Designing a Minibinder Against a Secreted Fish Protein

An exposed patch of β-strands and loops presents a binder with a mixed chemical problem. Its nonpolar side chains offer surface to be covered, but its hydroxyls and backbone groups need new hydrogen-bonding partners when water is displaced. The target here, a secreted protein from a teleost fish, presented such a patch to a three-helix binder of 63 residues. Structures and binding effects were all model predictions, so experiments might show something different.

Target sequence: MLAARWLFVLVFAVCSHKLCCGGPLHAQCKVEWYFGIPCRAVYESLVSQIKKWRSMSGCVAGGQRCLYKLQSASVHFISAKHTTPAKGSVDDINFRLVPFLFFSCCHVSAMSVSESWYAVRDHGTNYCNLYNLIEGSGLTESRGYREVTSEFFCTQRSSANCTIY

Starting binder: MASSSSSSARTAELLRQIQEFFDRQTRNPGSPASPEEEARFEALFREVYESGDEELVERALAL

The site included the target's strand residues S72, S74, F77, R96, V98, P99 and F100, together with its loop residues V75, H76 and F103. A script chose the mutations, and each variant was compared with the current lead, initially the starting binder.

Step 1. The mutation Y49→R fell in the binder's second helix. The tyrosine had hydrogen-bonded to the backbone of target P99 and F100 and rested against both, as well as F102 and F103. The variant was predicted to be less able to bind the target and was set aside. R49 made no lasting contact. A flexible, charged side chain was probably a poor substitute for a ring that could cover nonpolar surface while presenting a hydroxyl to the backbone.

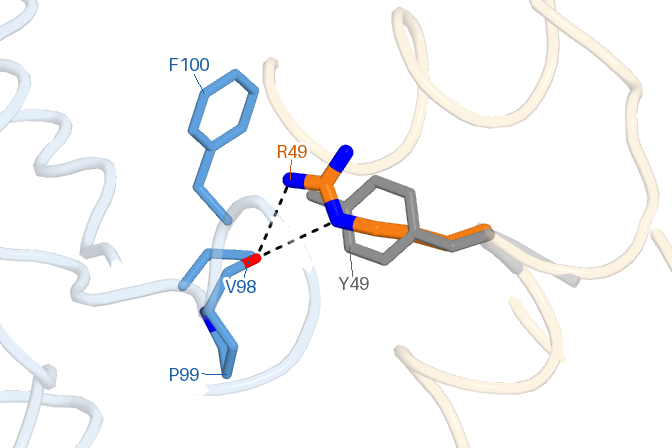
Y49→R near target V98, P99 and F100, with the old binder overlaid on the new pose, the old side chain gray, the new one orange and target residues blue. Each close-up shows one of several predicted models, with close polar atoms joined by dashes; the text goes by what most predictions agree on, which may be fewer bonds.

Step 2. P29→G and E38→P were made together. P29, in the loop after the binder's first helix, had formed a backbone hydrogen bond to target S72. E38, in the second helix, had hydrogen-bonded to target S74, H76 and the backbone of V75. The predicted verdict was far worse, and the lead was kept. No reliable bound arrangement emerged. Glycine may have loosened the loop, while proline removed a carboxylate and may have distorted the helix, but their effects could not be separated.

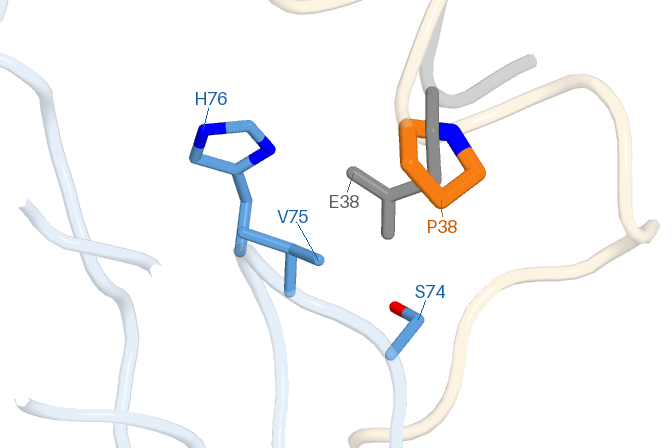
E38→P superimposed on the earlier pose, beside target S74, V75 and H76.

Step 3. P29→Y altered only the loop proline whose backbone had bonded to target S72. The change sharply decreased the binder's predicted affinity and was discarded. Y29 lay against target S79, but the bond to S72 was gone. Proline restricts backbone rotation, so its value may have lain in shaping the loop, a service that a larger side chain could not provide.

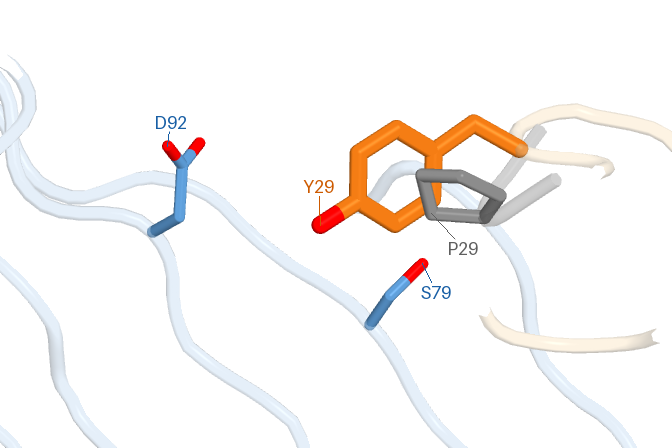
P29→Y with target S79 and D92.

Step 4. F22→G, E42→S and L61→F touched all three helices in turn. F22 had leaned on target R96 and V98, and E42 on target H76 and F103. L61 had met target F100 and bonded through its backbone to H107. With these mutations the modelled complex weakened greatly, so none was kept. The binder could not be placed with confidence. Shortening two interface side chains plausibly left gaps, and the new ring may have crowded its neighbours, though no single cause was established.

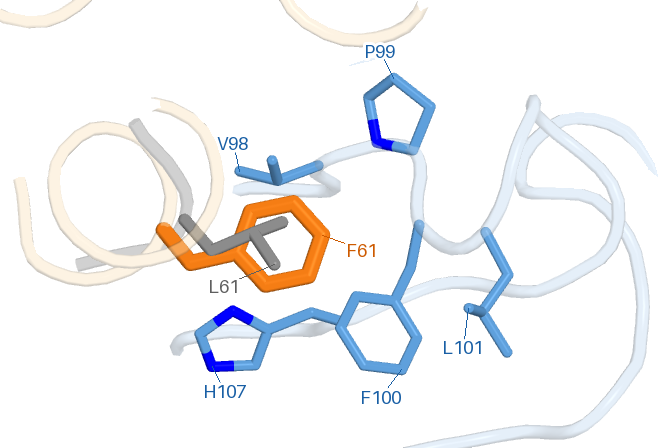
L61→F superimposed on the earlier pose, near target V98, P99, F100 and H107.

Step 5. F22→L was combined with the loop mutations P32→Q and A33→S. F22 had covered target R96 and V98, whereas P32 had only grazed target S72 and A73, and A33 had grazed S74. The set was expected to weaken the complex severely and was dropped. Its binding geometry was uncertain. Leucine kept the nonpolar character of position 22 but lacked a broad, flat face; a more mobile loop was an equally possible explanation.

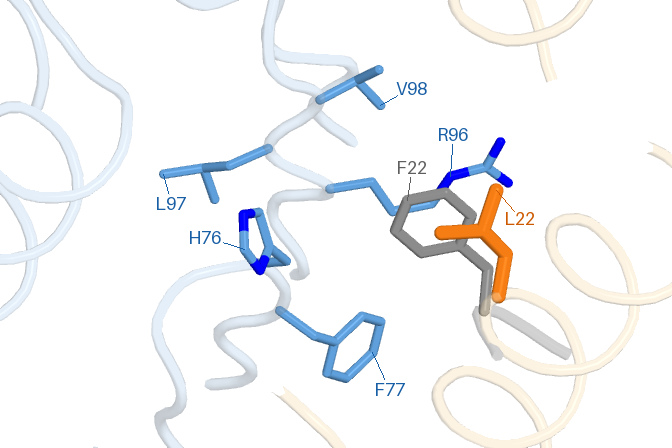
F22→L superimposed on the earlier pose, among target H76, F77, R96 and V98.

Step 6. E54→R and E58→R replaced two glutamates in the third helix, neither in sustained contact with the target. This variant was predicted to be better able to bind and became the current lead. The arginines also made no lasting contact, and binder Y49 lost its packing against target F100, so the contacts did not explain the gain. Making an acidic binder less negative may have altered long-range electrostatics or interactions within the helices.

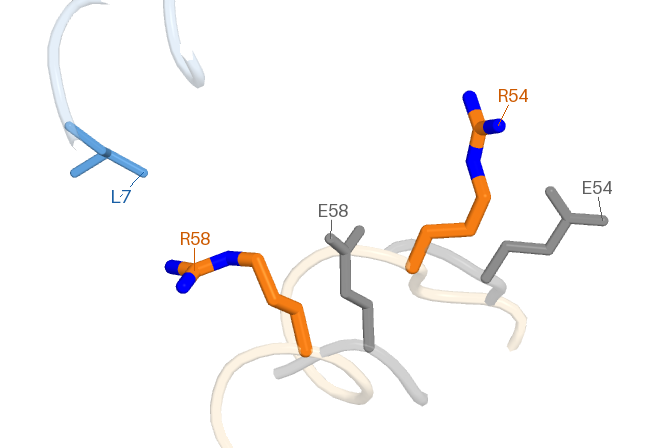
E54→R and E58→R, shown with target L7.

Step 7. Q19→R changed a first-helix residue that had just brushed target R96. The prediction was about the same as for the current lead, and the mutation was not retained. R19 had no persistent partner. Elsewhere, binder E38 gained a hydrogen bond to the backbone of target H76, and the backbone of binder L61 bonded to target H107, without a clear benefit. Position 19 appeared to be peripheral.

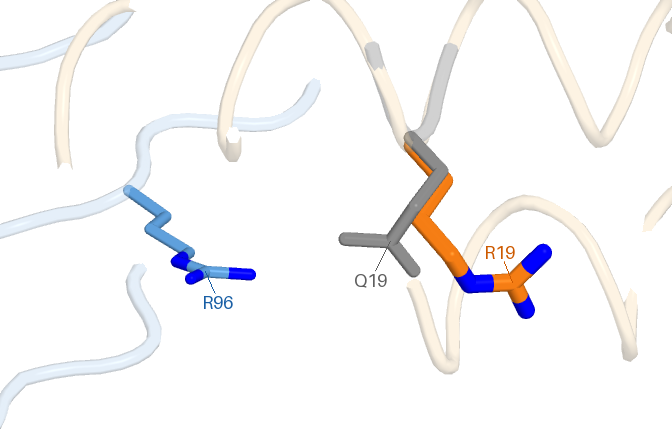
Q19→R beside target R96.

Step 8. P32→G accompanied F41→V and F45→V in the second helix. P32 had skimmed target S72, A73 and S74; F41 had rested on target H76, and F45 on V98 and P99. Together the changes greatly reduced computed affinity and were rejected. No dependable model of the complex resulted. Valine is much smaller than phenylalanine and less suited to a helix, so both packing and fold may have suffered, with glycine perhaps adding disorder to the loop.

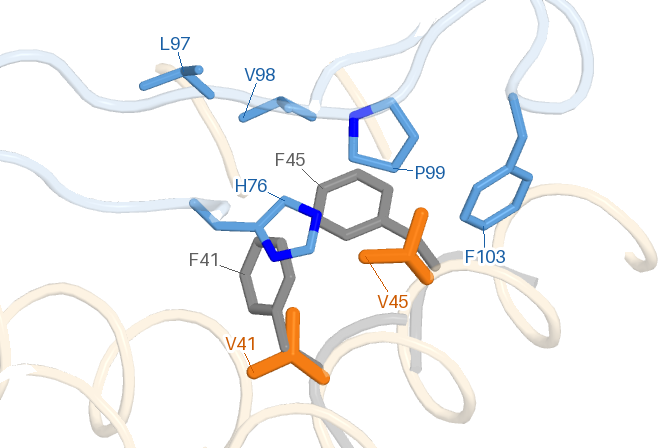
F41→V and F45→V superimposed on the earlier pose, facing target H76, V98, P99 and F103.

Step 9. E42→K reversed the charge of a second-helix residue that had lain against target H76 and F103. Owing to this mutation, the predicted complex weakened drastically, and the lead stood. The model found no convincing position for the binder. Since lysine also has methylene groups available for packing, the negative charge was probably what mattered, perhaps as a favorable neighbour for the histidine.

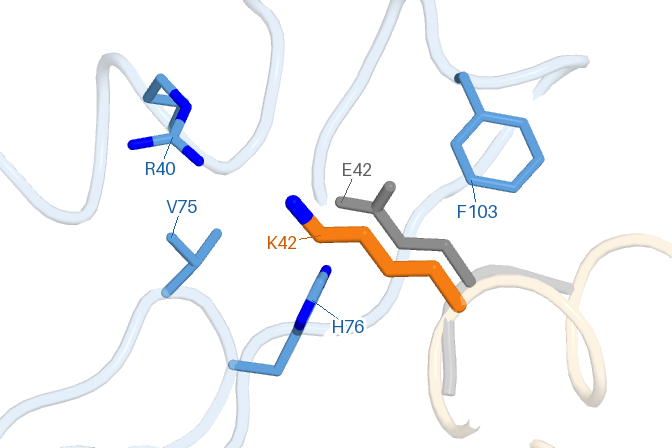
E42→K superimposed on the earlier pose, near target R40, V75, H76 and F103.

Step 10. F41→L replaced the second-helix ring that had rested on target H76. It was expected to leave the complex essentially unchanged and was not carried forward. L41 still met H76. Binder F22 gained contact with target F77, P32 with S72 and E38 with the H76 backbone, while binder Q25 lost a hydrogen bond to target S74. Sufficient nonpolar bulk, with or without a ring, seemed to serve at position 41.

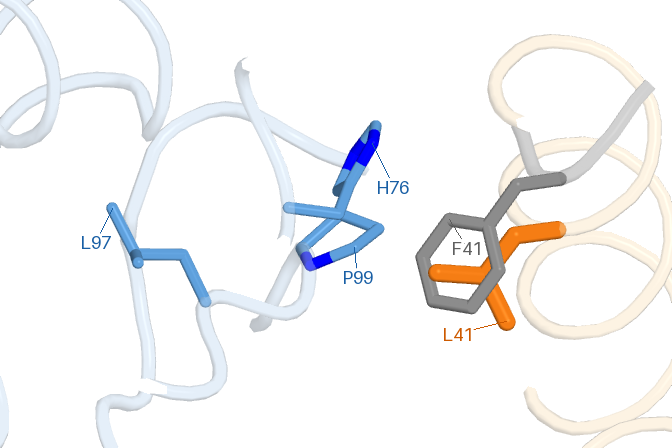
F41→L with target H76, L97 and P99.

Step 11. F21→I, E38→Q and Y49→N were introduced together. F21, in the first helix, had pressed against target H76. E38 had bonded to target S74, V75 and H76, and Y49 had bonded to the target's P99 backbone while touching P99 and F103. The variant was predicted to be far less able to bind and was abandoned. It gave no trustworthy docked structure. Two rings and a charge had been removed at once, so the step could not show whether a neutral amide alone would suffice at position 38.

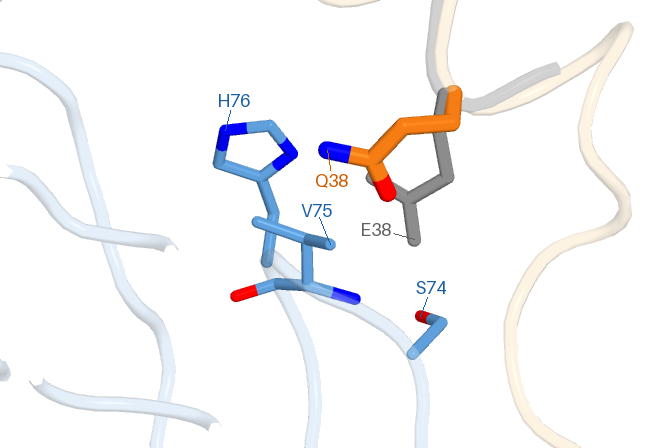
E38→Q superimposed on the earlier pose, beside target S74, V75 and H76.

Step 12. P29→Q again replaced the loop proline bonded through its backbone to target S72. The computed verdict was worse, and proline stayed. Q29 held no stable contact, and binder Q25 lost its hydrogen bond to target S74. As with tyrosine, the result suggested that the loop depended on proline's restraint.

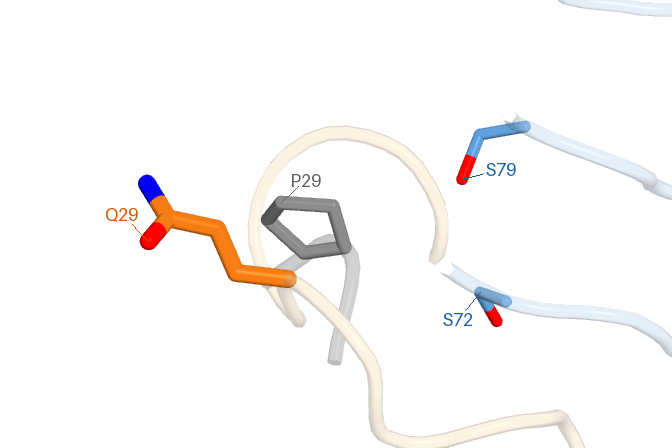
P29→Q near target S72 and S79.

Step 13. F22→W enlarged a first-helix ring that, in the current lead, had packed only against target R96. The change increased the binder's predicted affinity, and this variant became the lead. W22 spanned target F77, R96 and V98. Binder E38 also gained a bond to the target's H76 backbone and Y49 regained target F100, although F45 lost target P99. The broader indole probably covered the strand surface more fully, and such rings stack well against arginine.

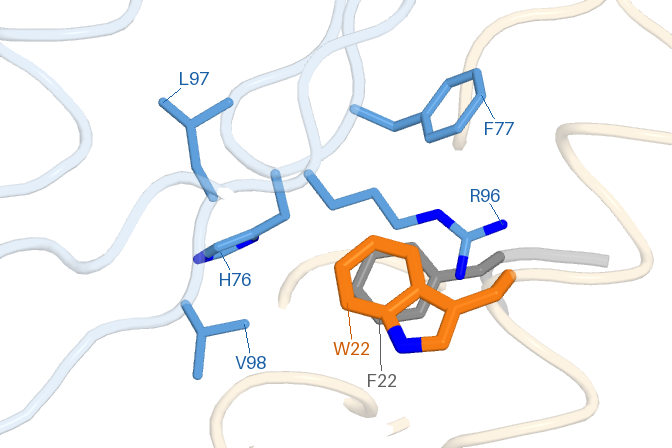
F22→W among target H76, F77, R96 and V98.

Step 14. W22→F was paired with P29→A. The tryptophan had reached target F77, R96 and V98, while the proline now only lightly touched target Q71, S72 and S79. With this pair the modelled complex weakened substantially, so W22 and P29 were kept. F22 retained R96 and V98 but lost F77, and A29 had no regular contact. Renewed contacts of binder F45 with target P99 and binder L61 with target H107 did not compensate. Earlier single mutations suggested that both the smaller ring and the loss of proline contributed.

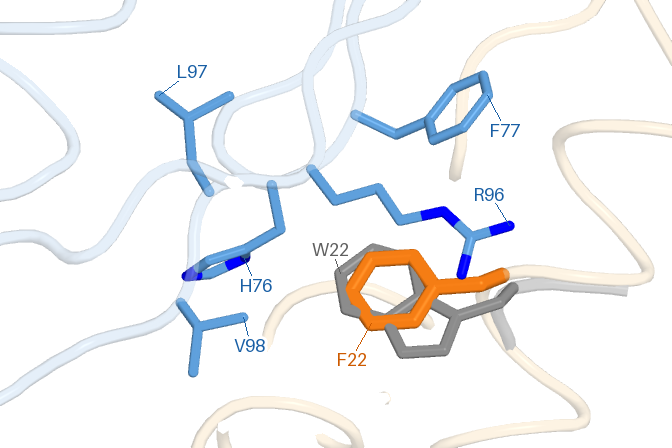
W22→F among target H76, F77, R96 and V98.

Step 15. E38→L, E42→I and R46→L made three charged positions on the second helix nonpolar. E38 had hydrogen-bonded along target S74, V75 and H76; E42 had touched target H76 and F103, and R46 had touched F103. The mutations were expected to weaken the complex greatly and were not adopted. The binder's placement was left unresolved. Hydrocarbon side chains may have covered polar target groups without replacing their hydrogen bonds, although the three effects were not separable.

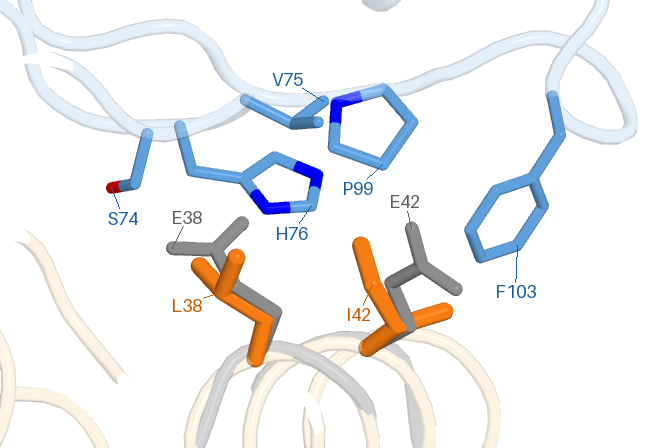
E38→L and E42→I superimposed on the earlier pose, facing target S74, V75, H76 and F103.

Step 16. F21→L exchanged the first-helix ring that had pressed against target H76. The variant was predicted to be much less able to bind, and the lead remained. L21 no longer held contact with the target, and binder E38 lost its bond to target S74 and its packing on S74 and V75. New contacts from binder T26 to target R96 and binder P32 to target S72 did not offset this. Unlike position 41, position 21 seemed to need the reach or flat face of phenylalanine, which may also have helped seat E38.

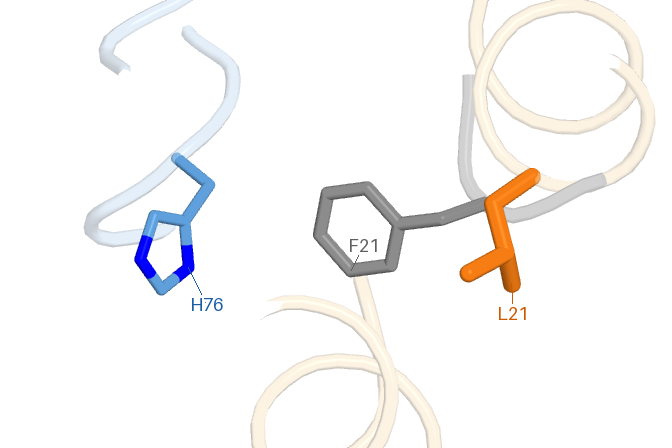
F21→L beside target H76.

Step 17. S5→P, T11→A and Q25→R all fell in the first helix. S5 and T11 had made no sustained target contact, whereas Q25 had lain against target F77. The predicted verdict was better, and the variant became the lead. P5 and A11 remained out of contact, and R25 still met F77. Binder P32 now packed against target S72 and the A33 backbone bonded to target S74, while E38 gave up its bond to that serine. A cation–aromatic interaction between R25 and F77 was plausible, but no mutation could be credited alone.

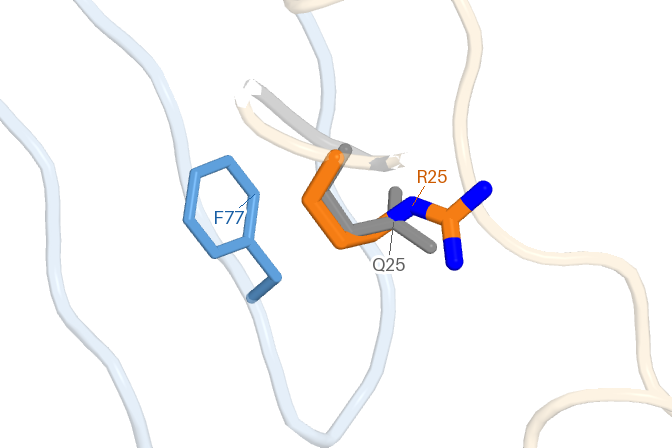
Q25→R beside target F77.

This last lead was the best design overall. It carried S5→P, T11→A, F22→W, Q25→R, E54→R and E58→R, had a confidently modelled interface, and was predicted to bind far better than the starting binder.

Final binder: MASSPSSSARAAELLRQIQEFWDRRTRNPGSPASPEEEARFEALFREVYESGDRELVRRALAL

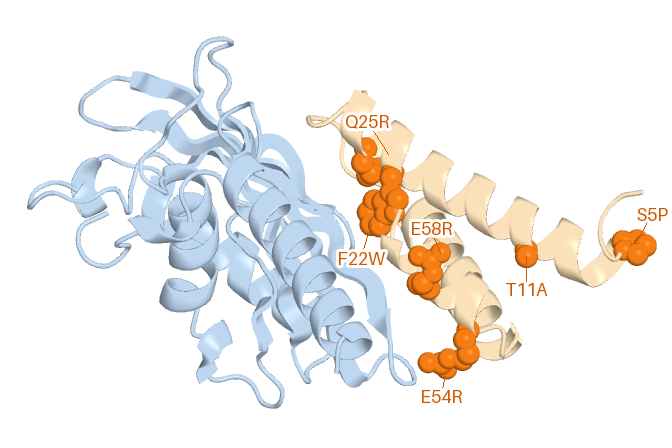
The final complex, with the target pale blue, the binder pale orange and side chains that differed from the start shown as orange spheres.

The predictions favored a binder that surrounded target H76 with both nonpolar and acidic groups. Phenylalanine was preferred at binder position 21, whereas either phenylalanine or leucine served at 41. E38 supplied hydrogen bonds to the target's V75–H76 segment, although it was never varied alone, and glutamate was strongly preferred to lysine at 42. Across target F77, R96 and V98, the models favored tryptophan at binder position 22, and they accommodated arginine at 25. Binder F45 and L61 covered target V98, Y49 combined packing with a backbone bond at target P99, and P29 appeared to shape the loop facing target S72. Arginines at 54 and 58 were favored as a pair for reasons the contacts did not reveal. The changes to avoid, on these predictions, were replacing P29, shrinking the rings at 21 or 22, putting a positive charge at 42 or 49, and making the charged face of the second helix nonpolar.